The target is a contact-dependent growth inhibition system immunity protein from Pseudomonas.

Target sequence: MVGEEYGDKDGSNKQDVKQDFEELFQFFGCYFHQDWMCMHNTADEVIQSFFMESYVDSILEVRTQIMVLLSSNKKEVELRQFLLSDMYCSYCYWFEWASGESWLLHILDLFDRQLLSLKA

Starting binder: VKKKDKQRIERIAKNIKRVSKSAGKISLADGTIYYAREKDKDILRELLSDLEKLLGPDDFKELISRILSEQ

In silico complex, binder last:
Amino acid sequence: MVGEEYGDKDGSNKQDVKQDFEELFQFFGCYFHQDWMCMHNTADEVIQSFFMESYVDSILEVRTQIMVLLSSNKKEVELRQFLLSDMYCSYCYWFEWASGESWLLHILDLFDRQLLSLKA
Amino acid sequence: VKKKDKQRIERIAKNIKRVSKSAGKISLADGTIYYAREKDKDILRELLSDLEKLLGPDDFKELISRILSEQ
Repeated sequence: MVGEEYGDKDGSNKQDVKQDFEELFQFFGCYFHQDWMCMHNTADEVIQSFFMESYVDSILEVRTQIMVLLSSNKKEVELRQFLLSDMYCSYCYWFEWASGESWLLHILDLFDRQLLSLKA
Repeated sequence: VKKKDKQRIERIAKNIKRVSKSAGKISLADGTIYYAREKDKDILRELLSDLEKLLGPDDFKELISRILSEQ
């Protein structure tokens, strides 16, 4: 067990959200990490790097969890907190997108285009 | 190891490499240590826990040792 000093602490809320959205955690947290702008110029380039590095199964799993997130009907404040705090996303999407919902819908469009190109 | 688990292990290991470069550690001239990217440390902790659950302790230690030698 890694992190023995924290393993007996009361952290179950974060683990419950992470377990329900594990693929979003890896996508948003790991690709939009705090230093993402040193590697890529735009958020869409980060998403393209995820496509180039990932199996189709992983792309499908992330897409499914984005759809689950959108179906949860979170208000914009709640959605921002979920993305930035629960999923560790370090991209300030509101500078480029009217809402988290609009950005997530754009991401789904990119995912759908990628998945279609793989079937061809 | 199942095919699905093997792919997941590879993905987590790749993400550990990606995020470990980002976490960073800044030492000030007076010897004070400051972590520039504390959120990335939290991400690493969660990734390491996930990997250990999938591999078990011996395989986890071997893989982490290999990852650290590549940094």

Every structure and binding effect described here is computed rather than measured.

Round 1 tests Gln7Arg/Tyr35Pro/Asp50Phe, which is predicted to improve binding and becomes the current lead. On binder helix 2, Asp50 sits close to the like charge of target Glu22. Phe50 removes that pairing and lays a ring against target Lys18, Gln19, Glu22 and Phe25. On helix 1, Arg7 keeps the glutamine's contact with target Tyr55 and adds a salt bridge to target Asp57. Binder loop position 35 has no lasting contact either way. Both interface changes make chemical sense beside acidic residues, but their shares cannot be separated.

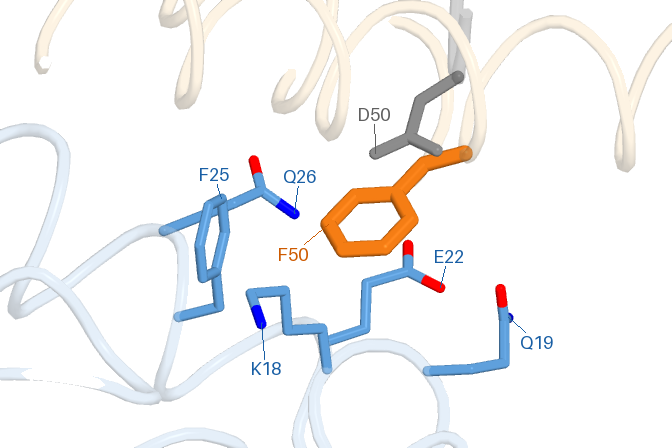
Asp50Phe, with the old side chain in gray, the new one in orange, and target Lys18, Gln19, Glu22, Phe25 and Gln26 in blue. Dashes in these pictures mark polar contacts in a single prediction; the text goes by what most predictions agree on, which may be fewer bonds.

In round 2, the computed outcome of Arg18Tyr/Arg37Tyr/Asp42Tyr is a loss of binding, and the lead stands. In the lead, Arg18 on helix 1 forms a salt bridge with target Glu53, loop residue Arg37 forms another with target Asp35, and Asp42 on helix 2 rests against target Tyr88. The variant cannot be placed reliably, so its contacts are unknown. Tyrosine cannot supply either ion pair, which may account for the loss.

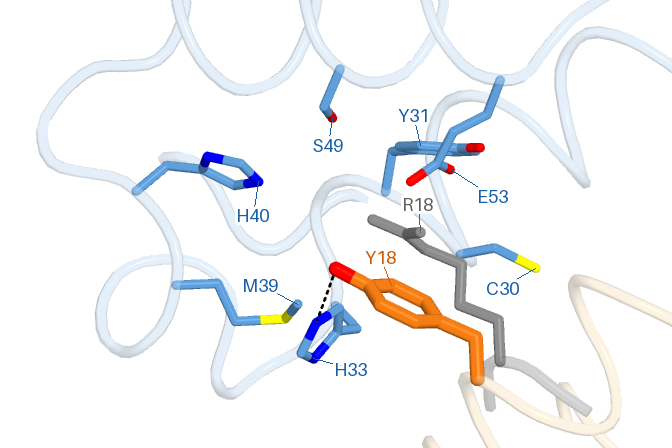
Arg18Tyr, with target residues including Cys30, Tyr31, His33 and Glu53.

Round 3 brings Arg37Lys/Phe50Leu/Lys53Arg, which likely leaves modelled complex formation unaffected and is not kept. Binder Lys37 gives up the arginine's contacts with target Gln34 and Asp35. Leu50 retains target Glu22 and Phe25 but no longer reaches Lys18 or Gln19, while binder Arg53 trades a hydrogen bond to target Gln19 for a faint contact with Gln15. Hydrogen bonds gained by binder Arg18 and Lys39 may compensate. A smaller hydrophobic residue seems tolerable at position 50, at least in this combination.

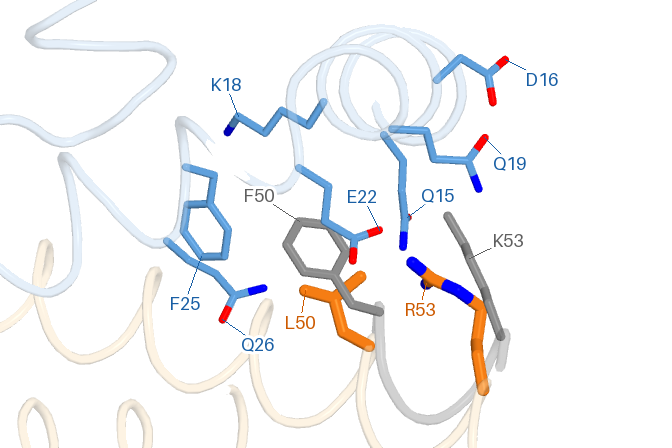
Phe50Leu and Lys53Arg, with target residues including Gln15, Lys18, Gln19, Glu22 and Phe25.

With Arg7Ala/Arg8Phe/Lys14Gly in place for round 4, the binder is expected to bind the target far worse, so the lead is unchanged. The substitutions strip positive charge from helix 1, where the lead's Arg7 pairs with target Asp57, its Arg8 pairs with target Glu22, and its Lys14 hydrogen-bonds to the backbone of target Glu53. No dependable complex emerges. Lost attraction to this acidic surface is a reasonable explanation, and glycine may also weaken the helix.

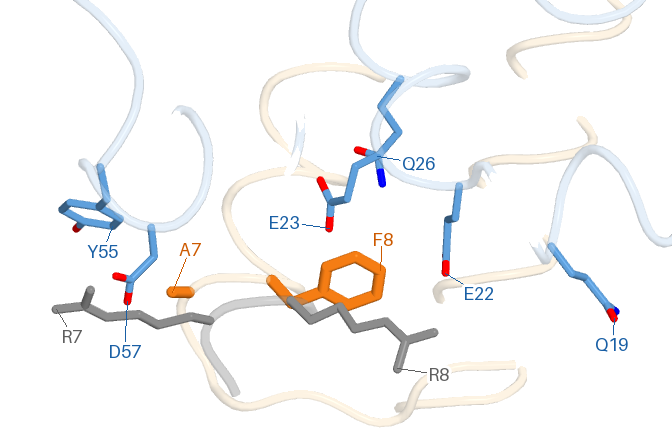
Arg8Phe and Arg7Ala, with target residues including Glu22, Glu23, Tyr55 and Asp57.

Relative to the current lead, Arg7Met/Arg37Glu/Leu47Asp in round 5 seems to strongly disfavor predicted complex formation, and it is dropped. Its placement is uncertain, leaving only the old contacts to reason from. Binder Leu47, on helix 2, lies against target Phe25, Gln26 and Cys30, a largely nonpolar patch where burying aspartate should be costly. Met7 cannot form the salt bridge to target Asp57, and Glu37 would bring a like charge toward target Asp35.

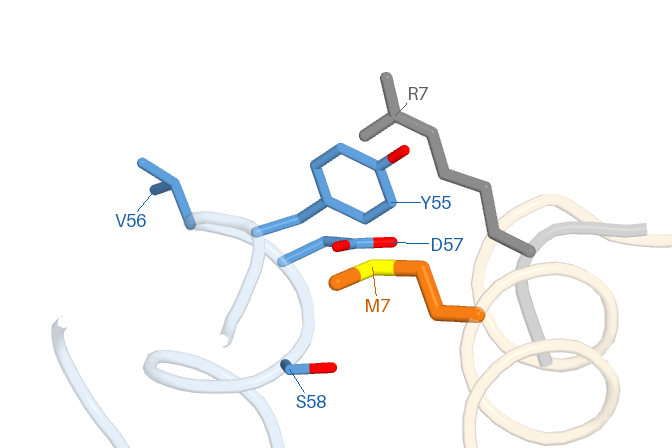
Arg7Met laid onto the earlier design's pose, with target Tyr55, Val56, Asp57 and Ser58.

In round 6, the expected effect of Lys39Glu/Phe50Glu on affinity is detrimental, and the lead stays. At the start of binder helix 2, Lys39 contacts target Gln34 and Tyr88 and hydrogen-bonds to target Ser90 and the Tyr88 backbone. Glu50 would replace the aromatic contact with an acid beside target Glu22, recreating the starting binder's charge mismatch. The variant has no trustworthy bound structure, and this pair alone cannot show which substitution is responsible.

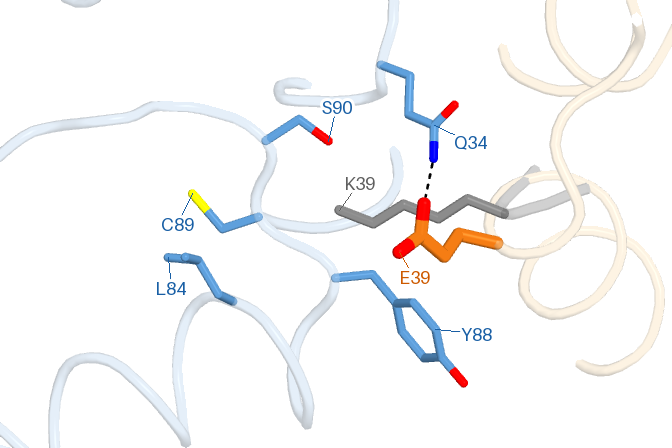
Lys39Glu, with target Gln34, Leu84, Tyr88, Cys89 and Ser90.

Round 7 tests Asn15Phe/Leu47Phe/Phe50His, which is predicted to impair binding severely and is set aside. In the lead, Asn15 on helix 1 hydrogen-bonds to target Gln26 and touches target Cys30, and binder Leu47 meets the same residues from helix 2. Phenylalanine at both positions may overcrowd this shared spot while sacrificing the hydrogen bond, and His50 is more polar than the ring it replaces. These remain inferences, since the variant finds no well-defined position on the target.

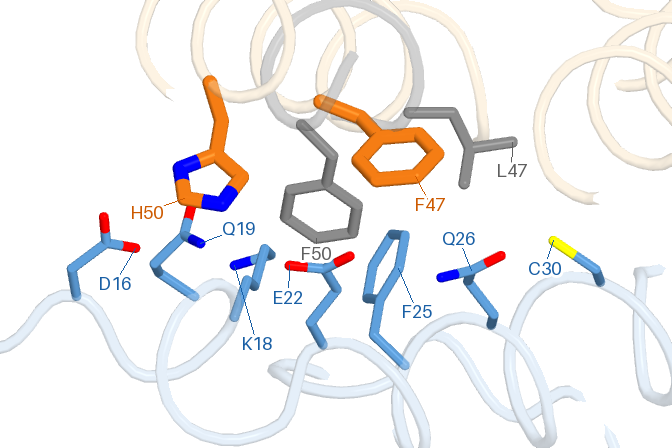
Phe50His and Leu47Phe laid onto the earlier design's pose, with target residues including Glu22, Phe25, Gln26 and Cys30.

In round 8, the computed outcome of Arg8Lys/Val19Ile is a gain in binding, and both helix 1 substitutions carry forward. Ile19 keeps the valine's contact with target Cys30 and, being a carbon longer, also reaches target His33. Neighboring binder Arg18 regains a hydrogen bond to target Tyr31. Lys8 loses the salt bridge to target Glu22 and only grazes Glu23 and Glu61, so that bridge appears dispensable. Fuller packing at position 19 could explain the gain, though it is not tested alone.

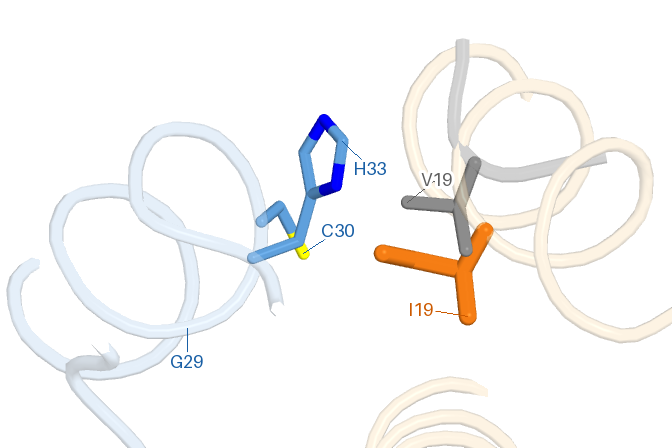
Val19Ile, with target Gly29, Cys30 and His33.

Round 9 brings Ile26Tyr/Tyr34Asp/Asp40Tyr, which likely favors modelled complex formation and becomes the lead. Beforehand, binder Ile26 on helix 1 makes no stable contact, and Asp40 on helix 2 only skims target Gln34. Tyr26 now leans on target Asp35 and hydrogen-bonds to it. Tyr40 lies against target His33 and Gln34 and hydrogen-bonds to His33 and Asp35. Tyrosine seems to suit this target loop because it combines reach, a broad surface and a polar tip. Binder position 34 stays out of contact, while binder Ser22 and Lys39 lose their hydrogen bonds to target Asp35 and Ser90, respectively.

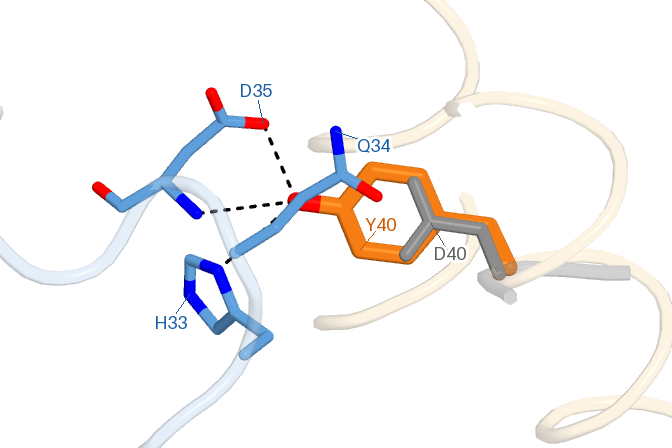
Asp40Tyr, with target His33, Gln34 and Asp35.

With Arg11Tyr/Asp42Glu/Glu46Gln in place for round 10, the binder is expected to bind the target far worse, and the lead holds. Arg11 on binder helix 1 forms salt bridges with target Glu23 and Glu61 and hydrogen-bonds to target Ser58, a network that a neutral ring cannot reproduce. The helix 2 changes are milder, affecting Asp42 beside target Tyr88 and Glu46 beside target Gln15, Lys18 and Phe25. Chemistry points to the arginine, but no reliable structure of the variant is available to check this.

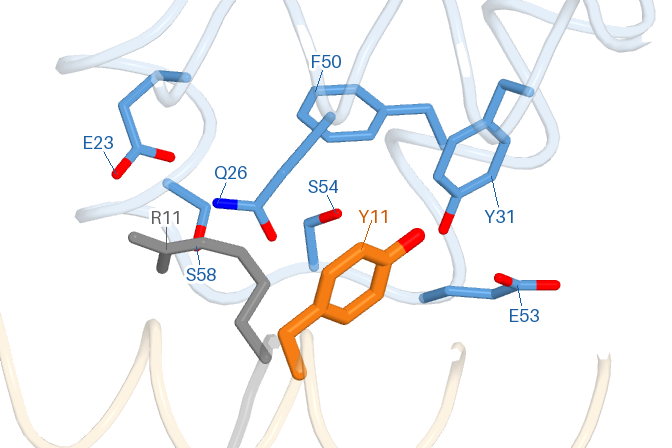
Arg11Tyr laid onto the earlier design's pose, with target residues including Glu23, Gln26, Tyr31 and Ser58.

Relative to the current lead, Ser22Leu/Glu46Val/Lys53Asn in round 11 seems to favor predicted complex formation, and it is adopted. On binder helix 1, Leu22 settles against target His33, which serine hardly reaches, although binder Ile19 loses its own contact there. On helix 2, Val46 gives up a hydrogen bond to target Gln15 but stays against Lys18 and Phe25. Binder Asn53 exchanges a salt bridge with target Glu22 for a hydrogen bond to target Gln19, and binder Lys39 recovers its bond to target Ser90. Nonpolar side chains beside the target's His33 and Phe25 rings may outweigh the polar contacts surrendered.

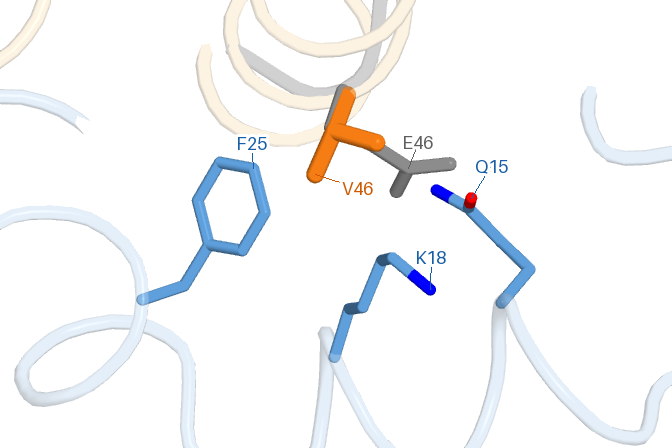
Glu46Val, with target Gln15, Lys18 and Phe25.

In round 12, the expected effect of Val1Met/Lys39Glu on affinity is beneficial, giving a new lead. The binder's first residue has no persistent target contact in either form. Glu39 loses the hydrogen bond to target Ser90 but remains against target Gln34 and Tyr88. Nearby, binder Arg37 regains its contact with target Gln34 and its salt bridge to Asp35, and binder Tyr40 adds a hydrogen bond to the Gln34 backbone, so the benefit may be indirect. Glu39 is evidently acceptable here, which casts suspicion on Phe50Glu in round 6, although the surrounding sequence differs.

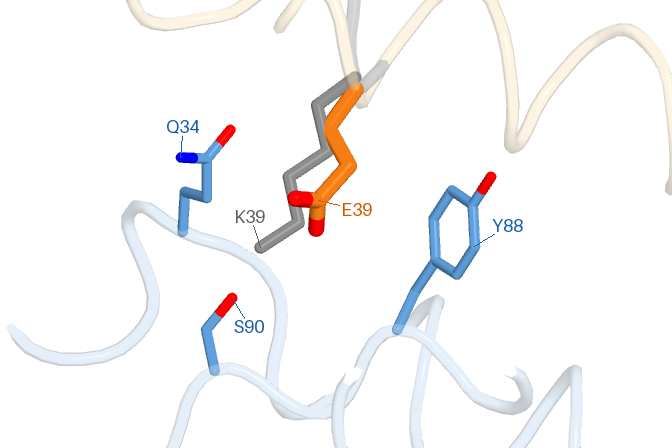
Lys39Glu, with target Gln34, Tyr88 and Ser90.

Round 13 tests Gly31Leu/Ser49Asn, which is predicted to impair binding and is not kept. Binder loop position 31 makes no steady contact before or after, and Asn49 on helix 2 loses only a marginal touch on target Gln19, so direct contacts explain little. Elsewhere, binder Ala36 and Arg37 lose their hold on the target's Gln34 and Asp35 loop, though binder Glu39 gains a hydrogen bond to Gln34. Replacing a flexible glycine may shift the binder's loop.

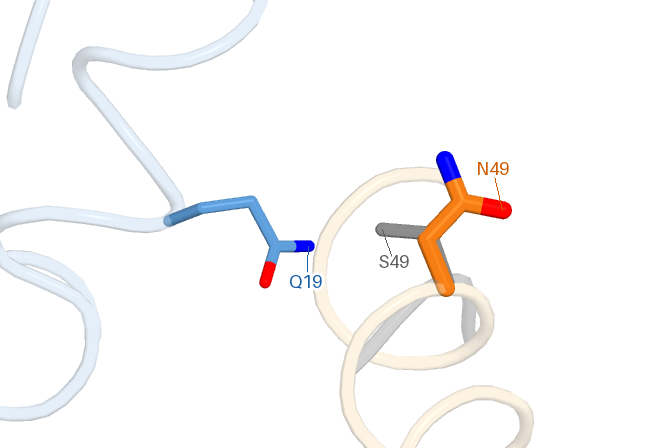
Ser49Asn, with target Gln19.

In round 14, the computed outcome of Glu10Tyr/Leu47Ala/Ser49Ala is a loss of binding, and the lead remains. Binder position 10 only brushes target Tyr55 in either form, and Ala49 loses a slight contact with target Gln19. The main structural change is at binder position 47, where leucine spans target Phe25, Gln26 and Cys30 but alanine scarcely reaches Phe25. Hydrogen bonds from binder Tyr26, Tyr40 and Asn53 also disappear. An underfilled hydrophobic patch is the likeliest cause.

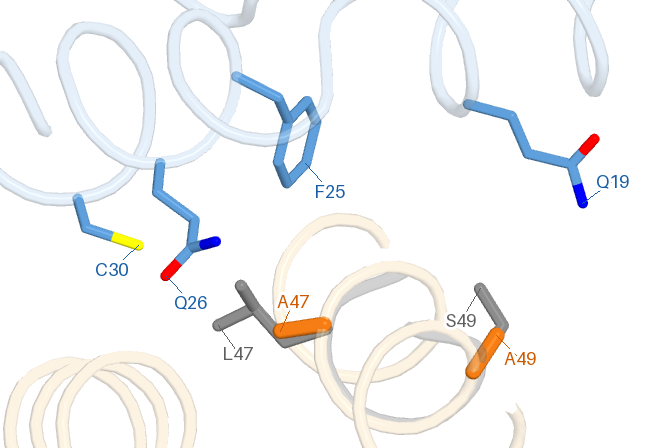
Leu47Ala and Ser49Ala, with target Gln19, Phe25, Gln26 and Cys30.

Round 15 brings Arg11His/Asp42Pro/Leu47Ala, which likely disfavors modelled complex formation by a wide margin and is discarded. Binder His11 still touches target Ser58 but loses the hydrogen bond to it and the salt bridges to target Glu23 and Glu61. Ala47 again leaves its patch mostly vacant, and binder Tyr26 lets go of target Asp35. Pro42 stays against target Tyr88 but may strain helix 2. New contacts from binder Lys8, Ile19 and Leu22 do not make up the difference. The steeper loss than in round 14 fits an added cost from His11, Pro42 or both.

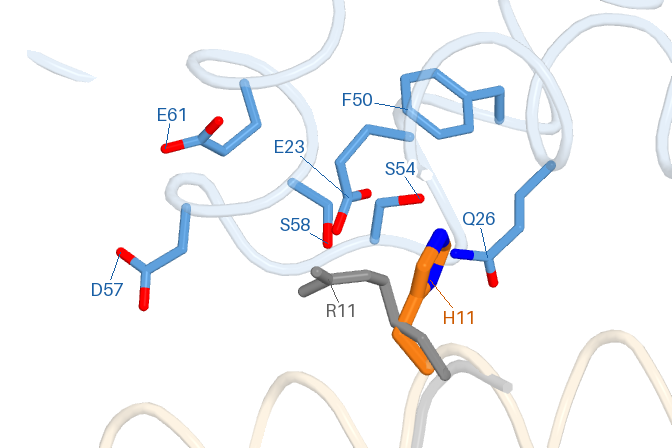
Arg11His, with target residues including Glu23, Gln26, Ser58 and Glu61.

With Arg11Tyr/Tyr26Gln in place for round 16, the binder is expected to bind the target far worse, and neither substitution is kept. Its bound arrangement is unresolved. Tyr11 removes the charge that pairs with target Glu23 and Glu61, and Gln26 removes the ring that lies on target Asp35. Every replacement of binder Arg11 accompanies a large predicted loss, which argues for its importance even though it never changes alone.

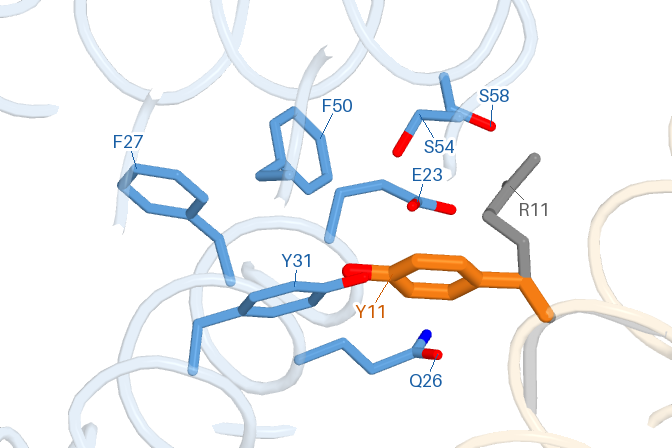
Arg11Tyr laid onto the earlier design's pose, with target residues including Glu23, Gln26, Phe27 and Ser58.

The best design overall is the lead from round 12, predicted to bind far better than the starting binder, with a confidently modelled interface.

Final binder: MKKKDKRKIERIAKNIKRISKLAGKYSLADGTIDPAREEYKDILRVLLSFLENLLGPDDFKELISRILSEQ

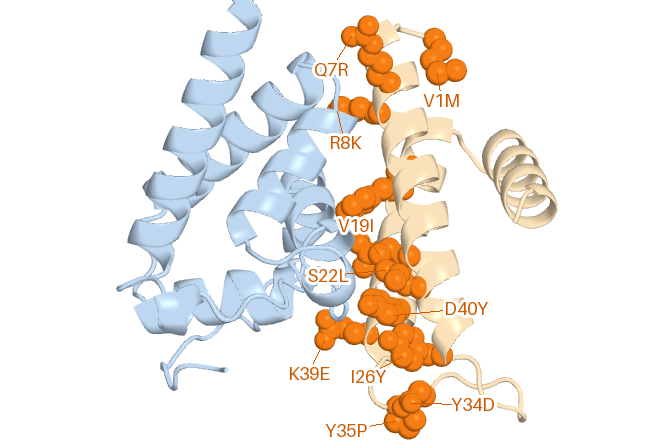
The final complex, with the target in pale blue, the binder in pale orange, and side chains that differ from the start as orange spheres.

The predictions favor a positively charged face on binder helix 1, centered on Arg11 between target Glu23, Ser58 and Glu61. Binder Arg7 supports it at target Asp57, as do binder Lys14 and Arg18 at target Glu53. Around target Phe25 and Cys30, they favor hydrophobic binder residues, namely Ile19, Ile43, Val46, Leu47 and Phe50, with the small polar Asn15 bonding to target Gln26. The target loop from His33 to Asp35 is best served by binder Leu22, tyrosines at 26 and 40, and a loop that presents Arg37 and the Ala36 backbone. Binder positions 39 and 53 need no positive charge.

The predictions argue against stripping basic residues from helix 1, placing an acid at binder position 50, and making Leu47 smaller, bulkier or charged. They also suggest caution with a large ring at 15, proline at 42 and replacement of Gly31. All of these preferences are inferred from substitutions made in combination.